The target was 50S ribosomal protein L24 from an unclassified Gemmatimonadota bacterium, possibly a single domain of it.

Target sequence: MADIGWARSRGNRAEGQGLRRGAWYRVVENPQKDYVVLDVHHVEIRIPKGDVEIRSERPNAWSVVREPHLVCPGCHARTVIPEGRKDAKCHECGRTYAIDWKDSG

Starting nanobody, numbered sequentially along its chain: QVQLQESGGGLVQAGGSLRLSCAGSGRFSDVKENAWFRQAPGKEREFVSSIEVGDGYIVYRDSVKGRFTIARDNAANAVYLQMNSLKPEDTAVYYCAARLGGDESYYWGQGTQVTVSS

The two are predicted to dock like this:
């Protein structure tokens, strides 16, 4: 089944809906209404479209939440990574991803 | 495996308080995130609060900020939700949830009913 898209909280706007800041969640439904439905740890949650940013492609790089914290694009693990690293292996999922130090979640 | 059992629900007047408890067992010491969700009749389950075990980062649903407090007691293998200034809109079954991280699914308790009367 093709992915409809991927969504991330705009800063902390959707944290109160259960989204980890900086984490990307699969879009389950994107109706022509003021909300999207996301898969948040296997819970379907309606989120106002204004509270998230949406991309069509699955993100594959760590993003910065609040230095020195980064969030894994694959499993949402939040961890501390020393500044200046180009990539890092995620302790939780074991996958290695590039780090996008300019992508703030 | 993580097992969770909620307690502390009940009937309370608007403006009152309740403290929910969630007793954890099994791999509770391996949990990375504890959360509370709630579900009112005819509505979808909604996020209430969470706590990251490692760094203690806490999140609240906007409508409960300042009224509800989540806490984790590692020694007691328990999570709590202190609910103050309760409103009729808080009426729901409250569920304790836990995630071991990488598997991304929550383990769930059976729920405890909270009813707030006008």
């Amino acid at each position: 089944m093709a992915d409809i898209g991927w969504a991330r909280s705009r800063g902390n706007r959707a944290e109160g809906q259960g989204l980890r800041r900086g984490a990307w969640y699969r879009v389950v439904e994107n109706p022509q209404k003021d909300y999207v439905v996301l898969d948040v740890h296997h819970v379907e949650i309606r989120i106002p479209k204004g509270d998230v940013e949406i991309r069509s492609e699955r993100p594959n790089a760590w993003s910065v939440v609040r230095e020195p914290h980064l969030v894994c694009p694959g499993c949402h693990a939040r961890t501390v990574i020393p500044e200046g690293r180009k990539d890092a292996k995620c302790h939780e999922c074991g996958r290695t991803y590039a780090i996008d130090w300019k992508d703030s979640g | 495996q993580v097992q969770l059992q909620e307690s502390g629900g009940g009937l309370v007047q608007a403006g009152g308080s309740l403290r929910l408890s969630c007793a954890g067992s099994g791999r509770f010491s391996d949990v990375k995130e504890n959360a509370w969700f709630r579900q009112a009749p005819g509505k979808e389950r909604e996020f209430v609060s969470s706590i990251e075990v490692g760094d203690g980062y806490i999140v609240y649903r906007d409508s409960v900020k300042g009224r509800f407090t989540i806490a984790r007691d590692n020694a007691a293998n328990a999570v709590y939700l202190q609910m103050n200034s309760l409103k009729p809109e808080d009426t729901a079954v409250y569920y304790c949830a836990a995630r071991l991280g990488g598997d991304e699914s929550y383990y769930w308790g059976q729920g405890t009913q909270v009813t707030v009367s006008s």

Every structure and change in binding here was predicted by computation, and none was confirmed by measurement.

## Variant 1: positions 55 and 106

We begin with two binder edits, D to E at position 55 in CDR2 and Y to F at position 106 in CDR3. D55 formed a salt bridge with the target's R78, and Y106 rested against its H41 and V43.

Predicted affinity went down, so the starting design remained our template, the best design so far. The variant could not be placed reliably on the target. Even an extra methylene or a missing hydroxyl may have mattered.

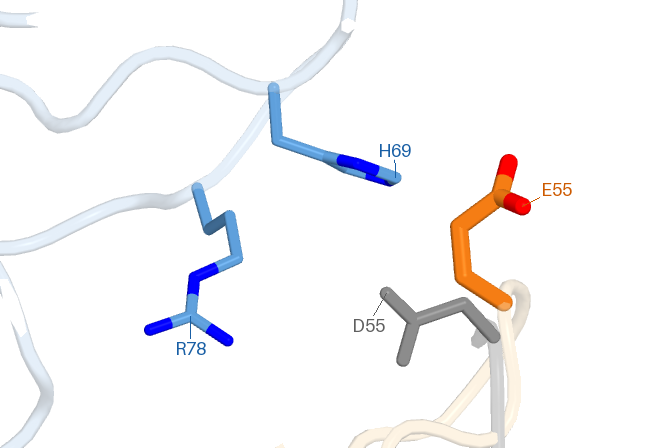
D to E at position 55 near target H69 and R78, with the old side chain gray, the new one orange and target residues blue. Throughout, dashed lines are the polar contacts of just the one model drawn; the discussion ignores those that don't recur across predictions.

## Variant 2: positions 104 and 106

Next came E to L at position 104 and Y to L at position 106, both in CDR3. E104 only grazed target H41, while Y106 lay against H41 and V43.

This binder was predicted to engage the target far less tightly than the template. No dependable pose emerged. Leucine offers neither a charge nor a flat ring, and either loss could have counted.

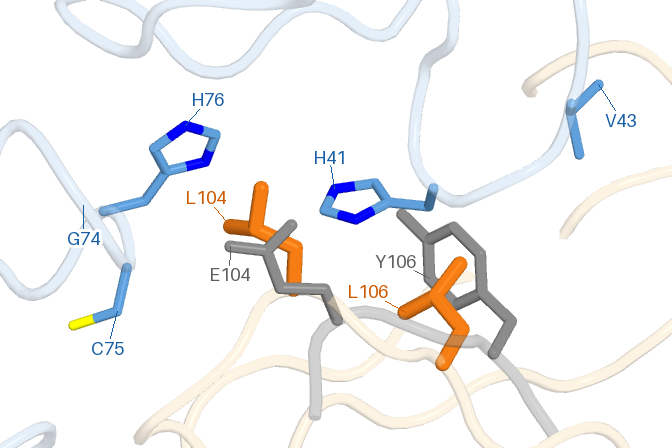
Leucines at positions 104 and 106, with target H41, V43 and H76.

## Variant 3: positions 101 and 104

Staying in CDR3, we have G to Y at position 101 and E to S at position 104. The old residues brushed target E92 and H41, respectively.

Engagement was expected to be severely impaired, and the binder's position was uncertain. Replacing glycine can restrict a loop, though the loss of glutamate was also a candidate explanation.

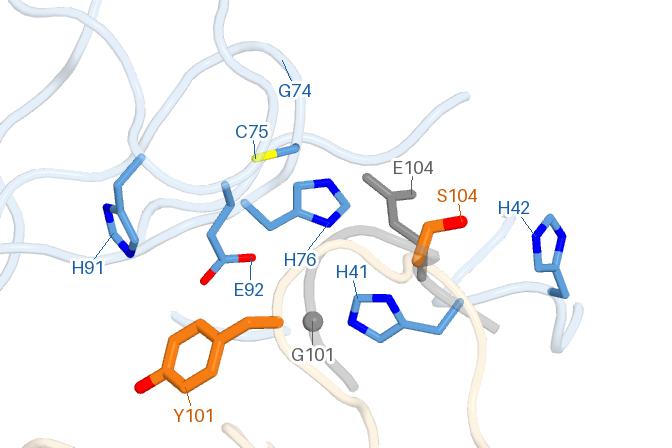
G to Y at position 101 and E to S at position 104, with target H41, H42 and E92.

## Variant 4: positions 99 and 105

Now consider R to I at position 99 and S to A at position 105. The binder's R99 leaned on target H41 and sat near the similarly charged R20. S105 touched target H42 and hydrogen-bonded to it.

Computed affinity went up, and this variant became the template. I99 and A105 stayed against their histidines, although the hydrogen bond was gone. The binder's E33 gained packing and a salt bridge with target R20, and its E52 took over the bridge to R78 from D55. Removing a positive charge beside R20 plausibly relieved repulsion, but the alanine may share the credit.

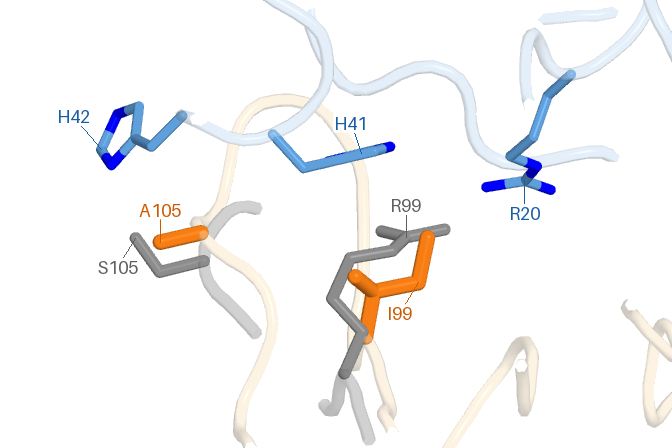
R to I at position 99 and S to A at position 105, with target R20, H41 and H42.

## Variant 5: positions 33 and 59

On that new template came E to F at position 33 in CDR1 and V to Y at position 59 in CDR2. E33 had its salt bridge and packing with target R20, and V59 sat against target E15.

The modelled binder held the target far less tightly than the template did. Without a trustworthy pose, we could not tell whether the lost charge or the added bulk was responsible.

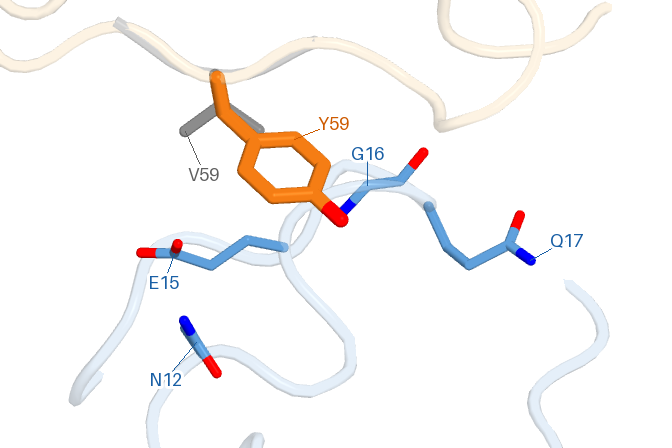
V to Y at position 59, overlaid on the template's pose, with target E15, G16 and Q17.

## Variant 6: positions 33 and 54

Here E to F at position 33 was paired with G to S at position 54 in CDR2. E33 bridged to target R20, whereas G54 had no consistent partner.

Engagement was predicted to be enhanced, and both edits joined the template. F33 lay against R20, and S54 lightly touched target H69 and R78. The binder's D55 gained a backbone hydrogen bond to target R66, and its Y57 gained contact with R21. An aromatic ring can pair well with arginine, which may have made up for the salt bridge. Neither edit was isolated, but phenylalanine was evidently acceptable in this pairing.

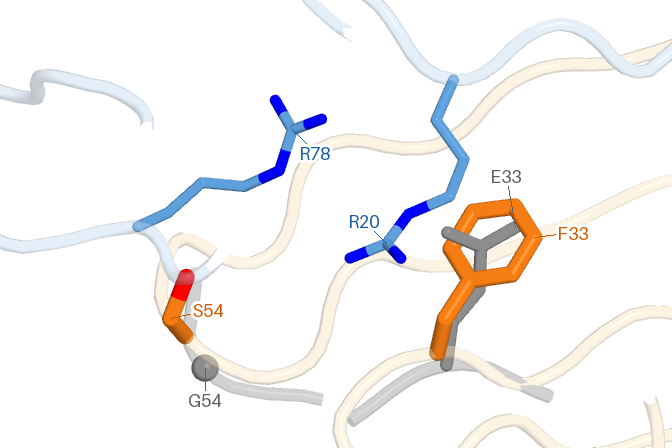
E to F at position 33 and G to S at position 54, with target R20 and R78.

## Variant 7: positions 104 and 105

Back in CDR3, the edits were E to Q at position 104 and A to S at position 105, restoring the original serine. By now E104 made a backbone hydrogen bond with target H41, and A105 nestled against H42.

Predicted affinity fell sharply, with no convincing placement. Glutamine can make the same backbone bond, so I would suspect the lost charge or the more polar residue at 105.

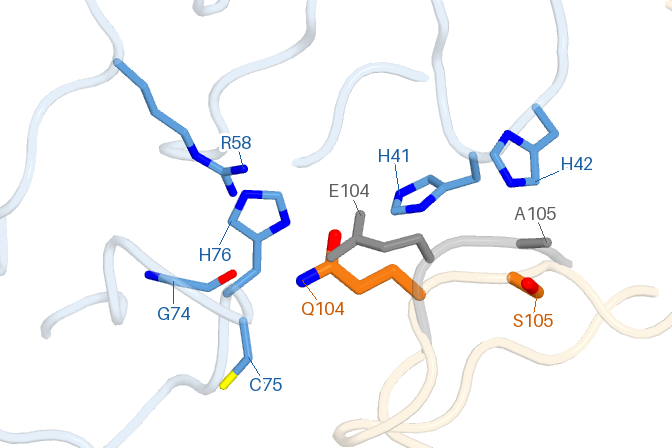
E to Q at position 104 and A to S at position 105, overlaid on the template's pose, with target H41, H42 and R58.

## Variant 8: positions 59 and 104

This variant combined V to Y at position 59 with E to Q at position 104. The valine contacted target E15, and the glutamate had its backbone bond to H41.

The binder was predicted to engage much less tightly than the template, and its pose was unresolved. Both edits had appeared in earlier setbacks, so neither could be singled out.

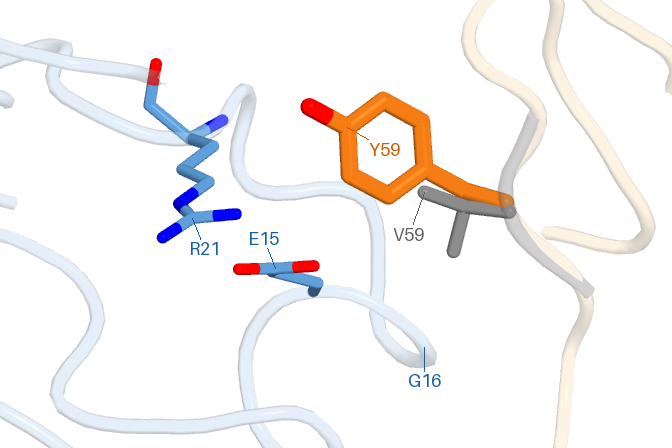
V to Y at position 59, overlaid on the template's pose, with target E15, G16 and R21.

## Variant 9: positions 59 and 105

Then came V to Y at position 59 with A to S at position 105, changing the residues that touched target E15 and H42.

Engagement was expected to be badly impaired. There was no reliable complex to explain it, but notice that E104 was intact, so keeping that glutamate was not enough.

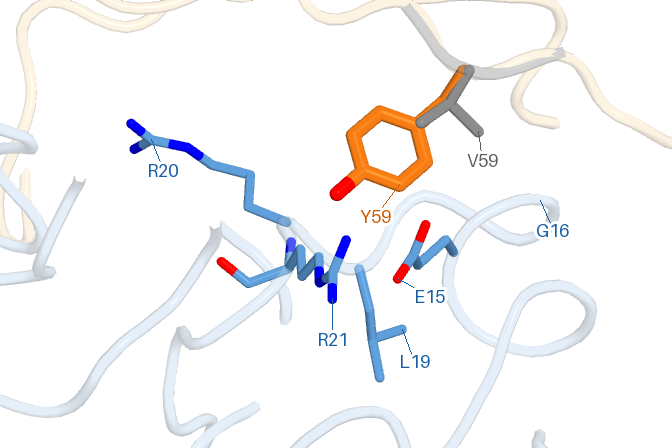
V to Y at position 59, overlaid on the template's pose, with target E15, R20 and R21.

## Variant 10: positions 54 and 106

Take S to R at position 54 and Y to F at position 106. S54 skimmed target H69 and R78, and Y106 rested on H41 and V43.

Modelled affinity dropped steeply, leaving no credible pose. An arginine near R78 could have been repelled. Every replacement of Y106 had also accompanied a loss, hinting at a role for its hydroxyl.

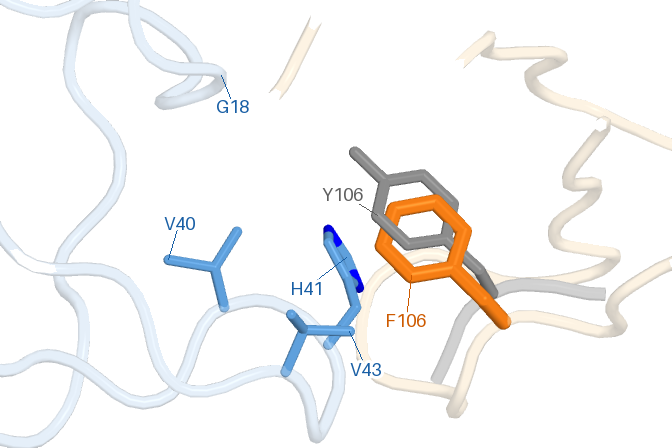
Y to F at position 106, with target V40, H41 and V43.

## Variant 11: positions 103 and 104

Two neighbouring CDR3 acids changed together, D to G at position 103 and E to Q at position 104. D103 had no lasting target contact, while E104 had its backbone bond to H41.

This binder was computed to engage far less tightly than the template and could not be positioned with confidence. Less negative charge or a floppier loop might have been the cause.

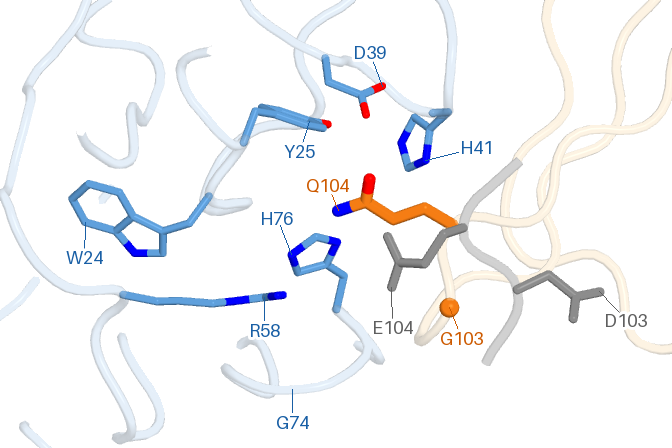
D to G at position 103 and E to Q at position 104, overlaid on the template's pose, with target H41, R58 and H76.

## Variant 12: positions 30 and 103

The next pair was D to E at position 30 in CDR1 and D to G at position 103. Neither aspartate touched the target consistently.

Predicted engagement was severely impaired, with no settled pose. The contacts did not explain this, and an indirect effect on loop shape is only a guess.

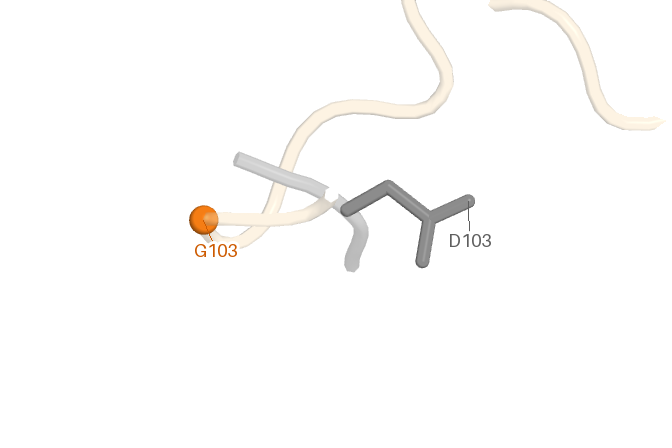
D to G at position 103, overlaid on the template's pose, with no target residue close enough to draw.

## Variant 13: positions 32 and 59

Now we have K to T at position 32 in CDR1 and V to Y at position 59. K32 formed a salt bridge with target E92, and V59 touched E15.

Predicted affinity held roughly steady, and the template was kept. T32 gave up the bridge and just brushed target R20. Y59 spread across target E15, R20 and R21, hydrogen-bonding to the backbone of R21. Meanwhile, the binder's Y57 lost its hydrogen bond and packing with E15, and D55 lost its backbone bond to R66.

Gains and losses seem to have cancelled. Tyrosine could fit at 59, then, so bulk alone was a poor explanation for the earlier results.

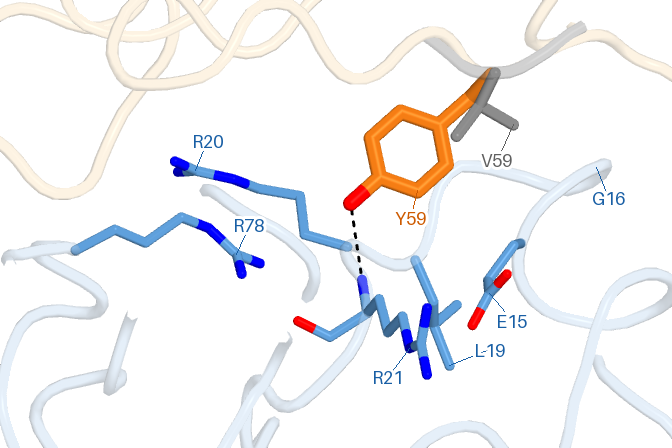
V to Y at position 59, with target E15, R20 and R21.

## Variant 14: positions 104 and 105

Here E to K at position 104 accompanied A to S at position 105. The old residues provided the backbone bond to target H41 and the contact with H42.

The binder was expected to hold the target far less tightly than the template, and no clear pose was found. Reversing the charge may have been costly against an arginine-rich target, although the serine remained a suspect.

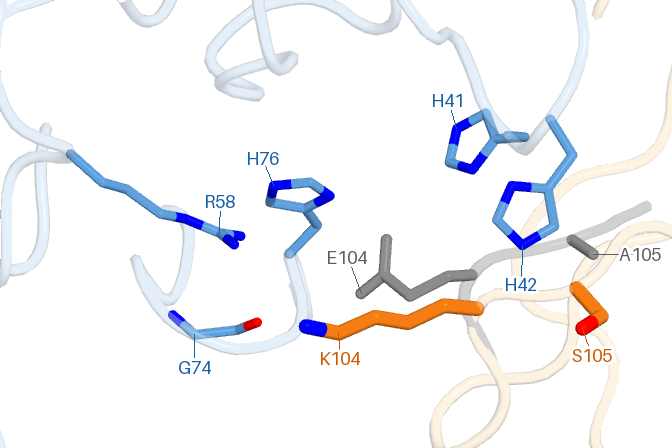
E to K at position 104 and A to S at position 105, overlaid on the template's pose, with target H41, H42 and R58.

## Variant 15: positions 57 and 104

Consider Y to F at position 57 in CDR2 and E to Y at position 104. Y57 hydrogen-bonded to target E15 and lay against E15, R21 and R66. E104 had its backbone bond to H41.

Modelled engagement was greatly impaired, and placement was uncertain. Phenylalanine lacks the hydroxyl for a side-chain bond to E15, but losing E104 could have been enough.

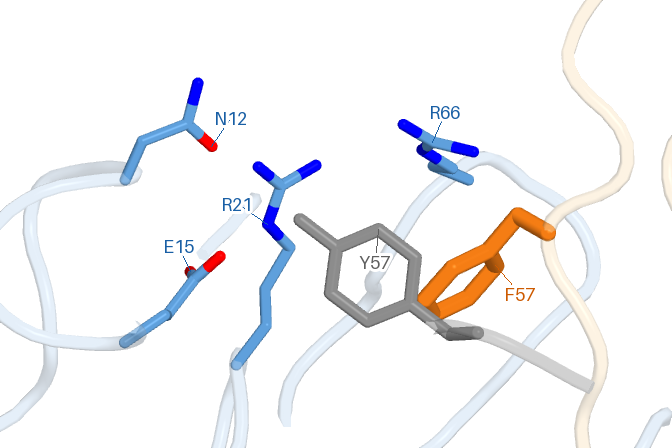
Y to F at position 57, with target E15, R21 and R66.

## Variant 16: positions 52 and 54

In CDR2, the edits were E to R at position 52 and S to A at position 54. E52 formed salt bridges with target R20 and R78 and lay against R78. S54 grazed H69 and R78.

Predicted affinity went down sharply, without a dependable pose. Putting a positive charge between target arginines probably turned attraction into repulsion, though the alanine may have contributed.

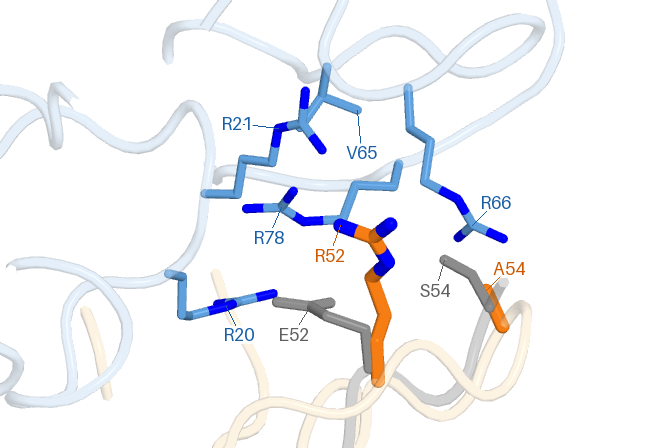
E to R at position 52 and S to A at position 54, overlaid on the template's pose, with target R20, R66 and R78.

## What the predictions favor

The best design was variant 6, carrying E to F at position 33, G to S at position 54, R to I at position 99 and S to A at position 105. It was predicted to bind far better than the start, with moderate confidence in its interface.

Final sequence: QVQLQESGGGLVQAGGSLRLSCAGSGRFSDVKFNAWFRQAPGKEREFVSSIEVSDGYIVYRDSVKGRFTIARDNAANAVYLQMNSLKPEDTAVYYCAAILGGDEAYYWGQGTQVTVSS

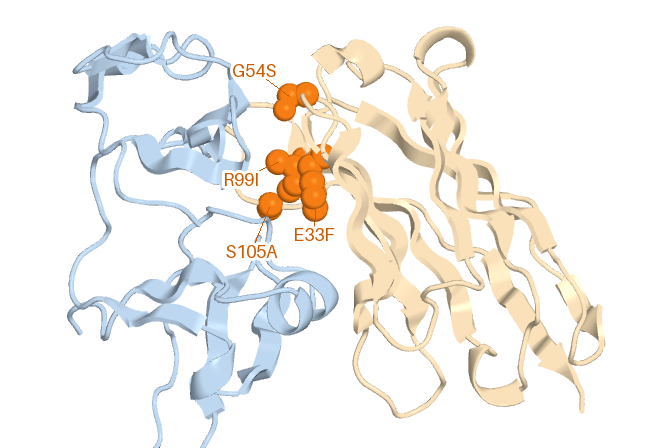
The whole final complex, with the target pale blue, the binder pale orange and side chains that differ from the start as orange spheres.

So what did this target want? Around its arginines, the predictions favored acids and aromatic rings on the binder: E52 for R20 and R78, D55 for R66, F33 against R20, and Y57 against R21 and R66 with a hydrogen bond to E15. A small serine suited position 54.

Around target H41, H42 and V43, they favored nonpolar I99 and A105, tyrosine at 106 and glutamate at 104. The binder's framework F47 covered target G16 to G18, V59 met E15, and K32 paired with E92, although those last two residues could be exchanged together at little predicted cost.

The predictions argued against positive charge near the target's arginines, against replacing E104 or Y106, and against restoring serine at 105. They also counselled care with D103, despite its lack of steady contact. Because every edit came with a partner, these preferences remain inferences.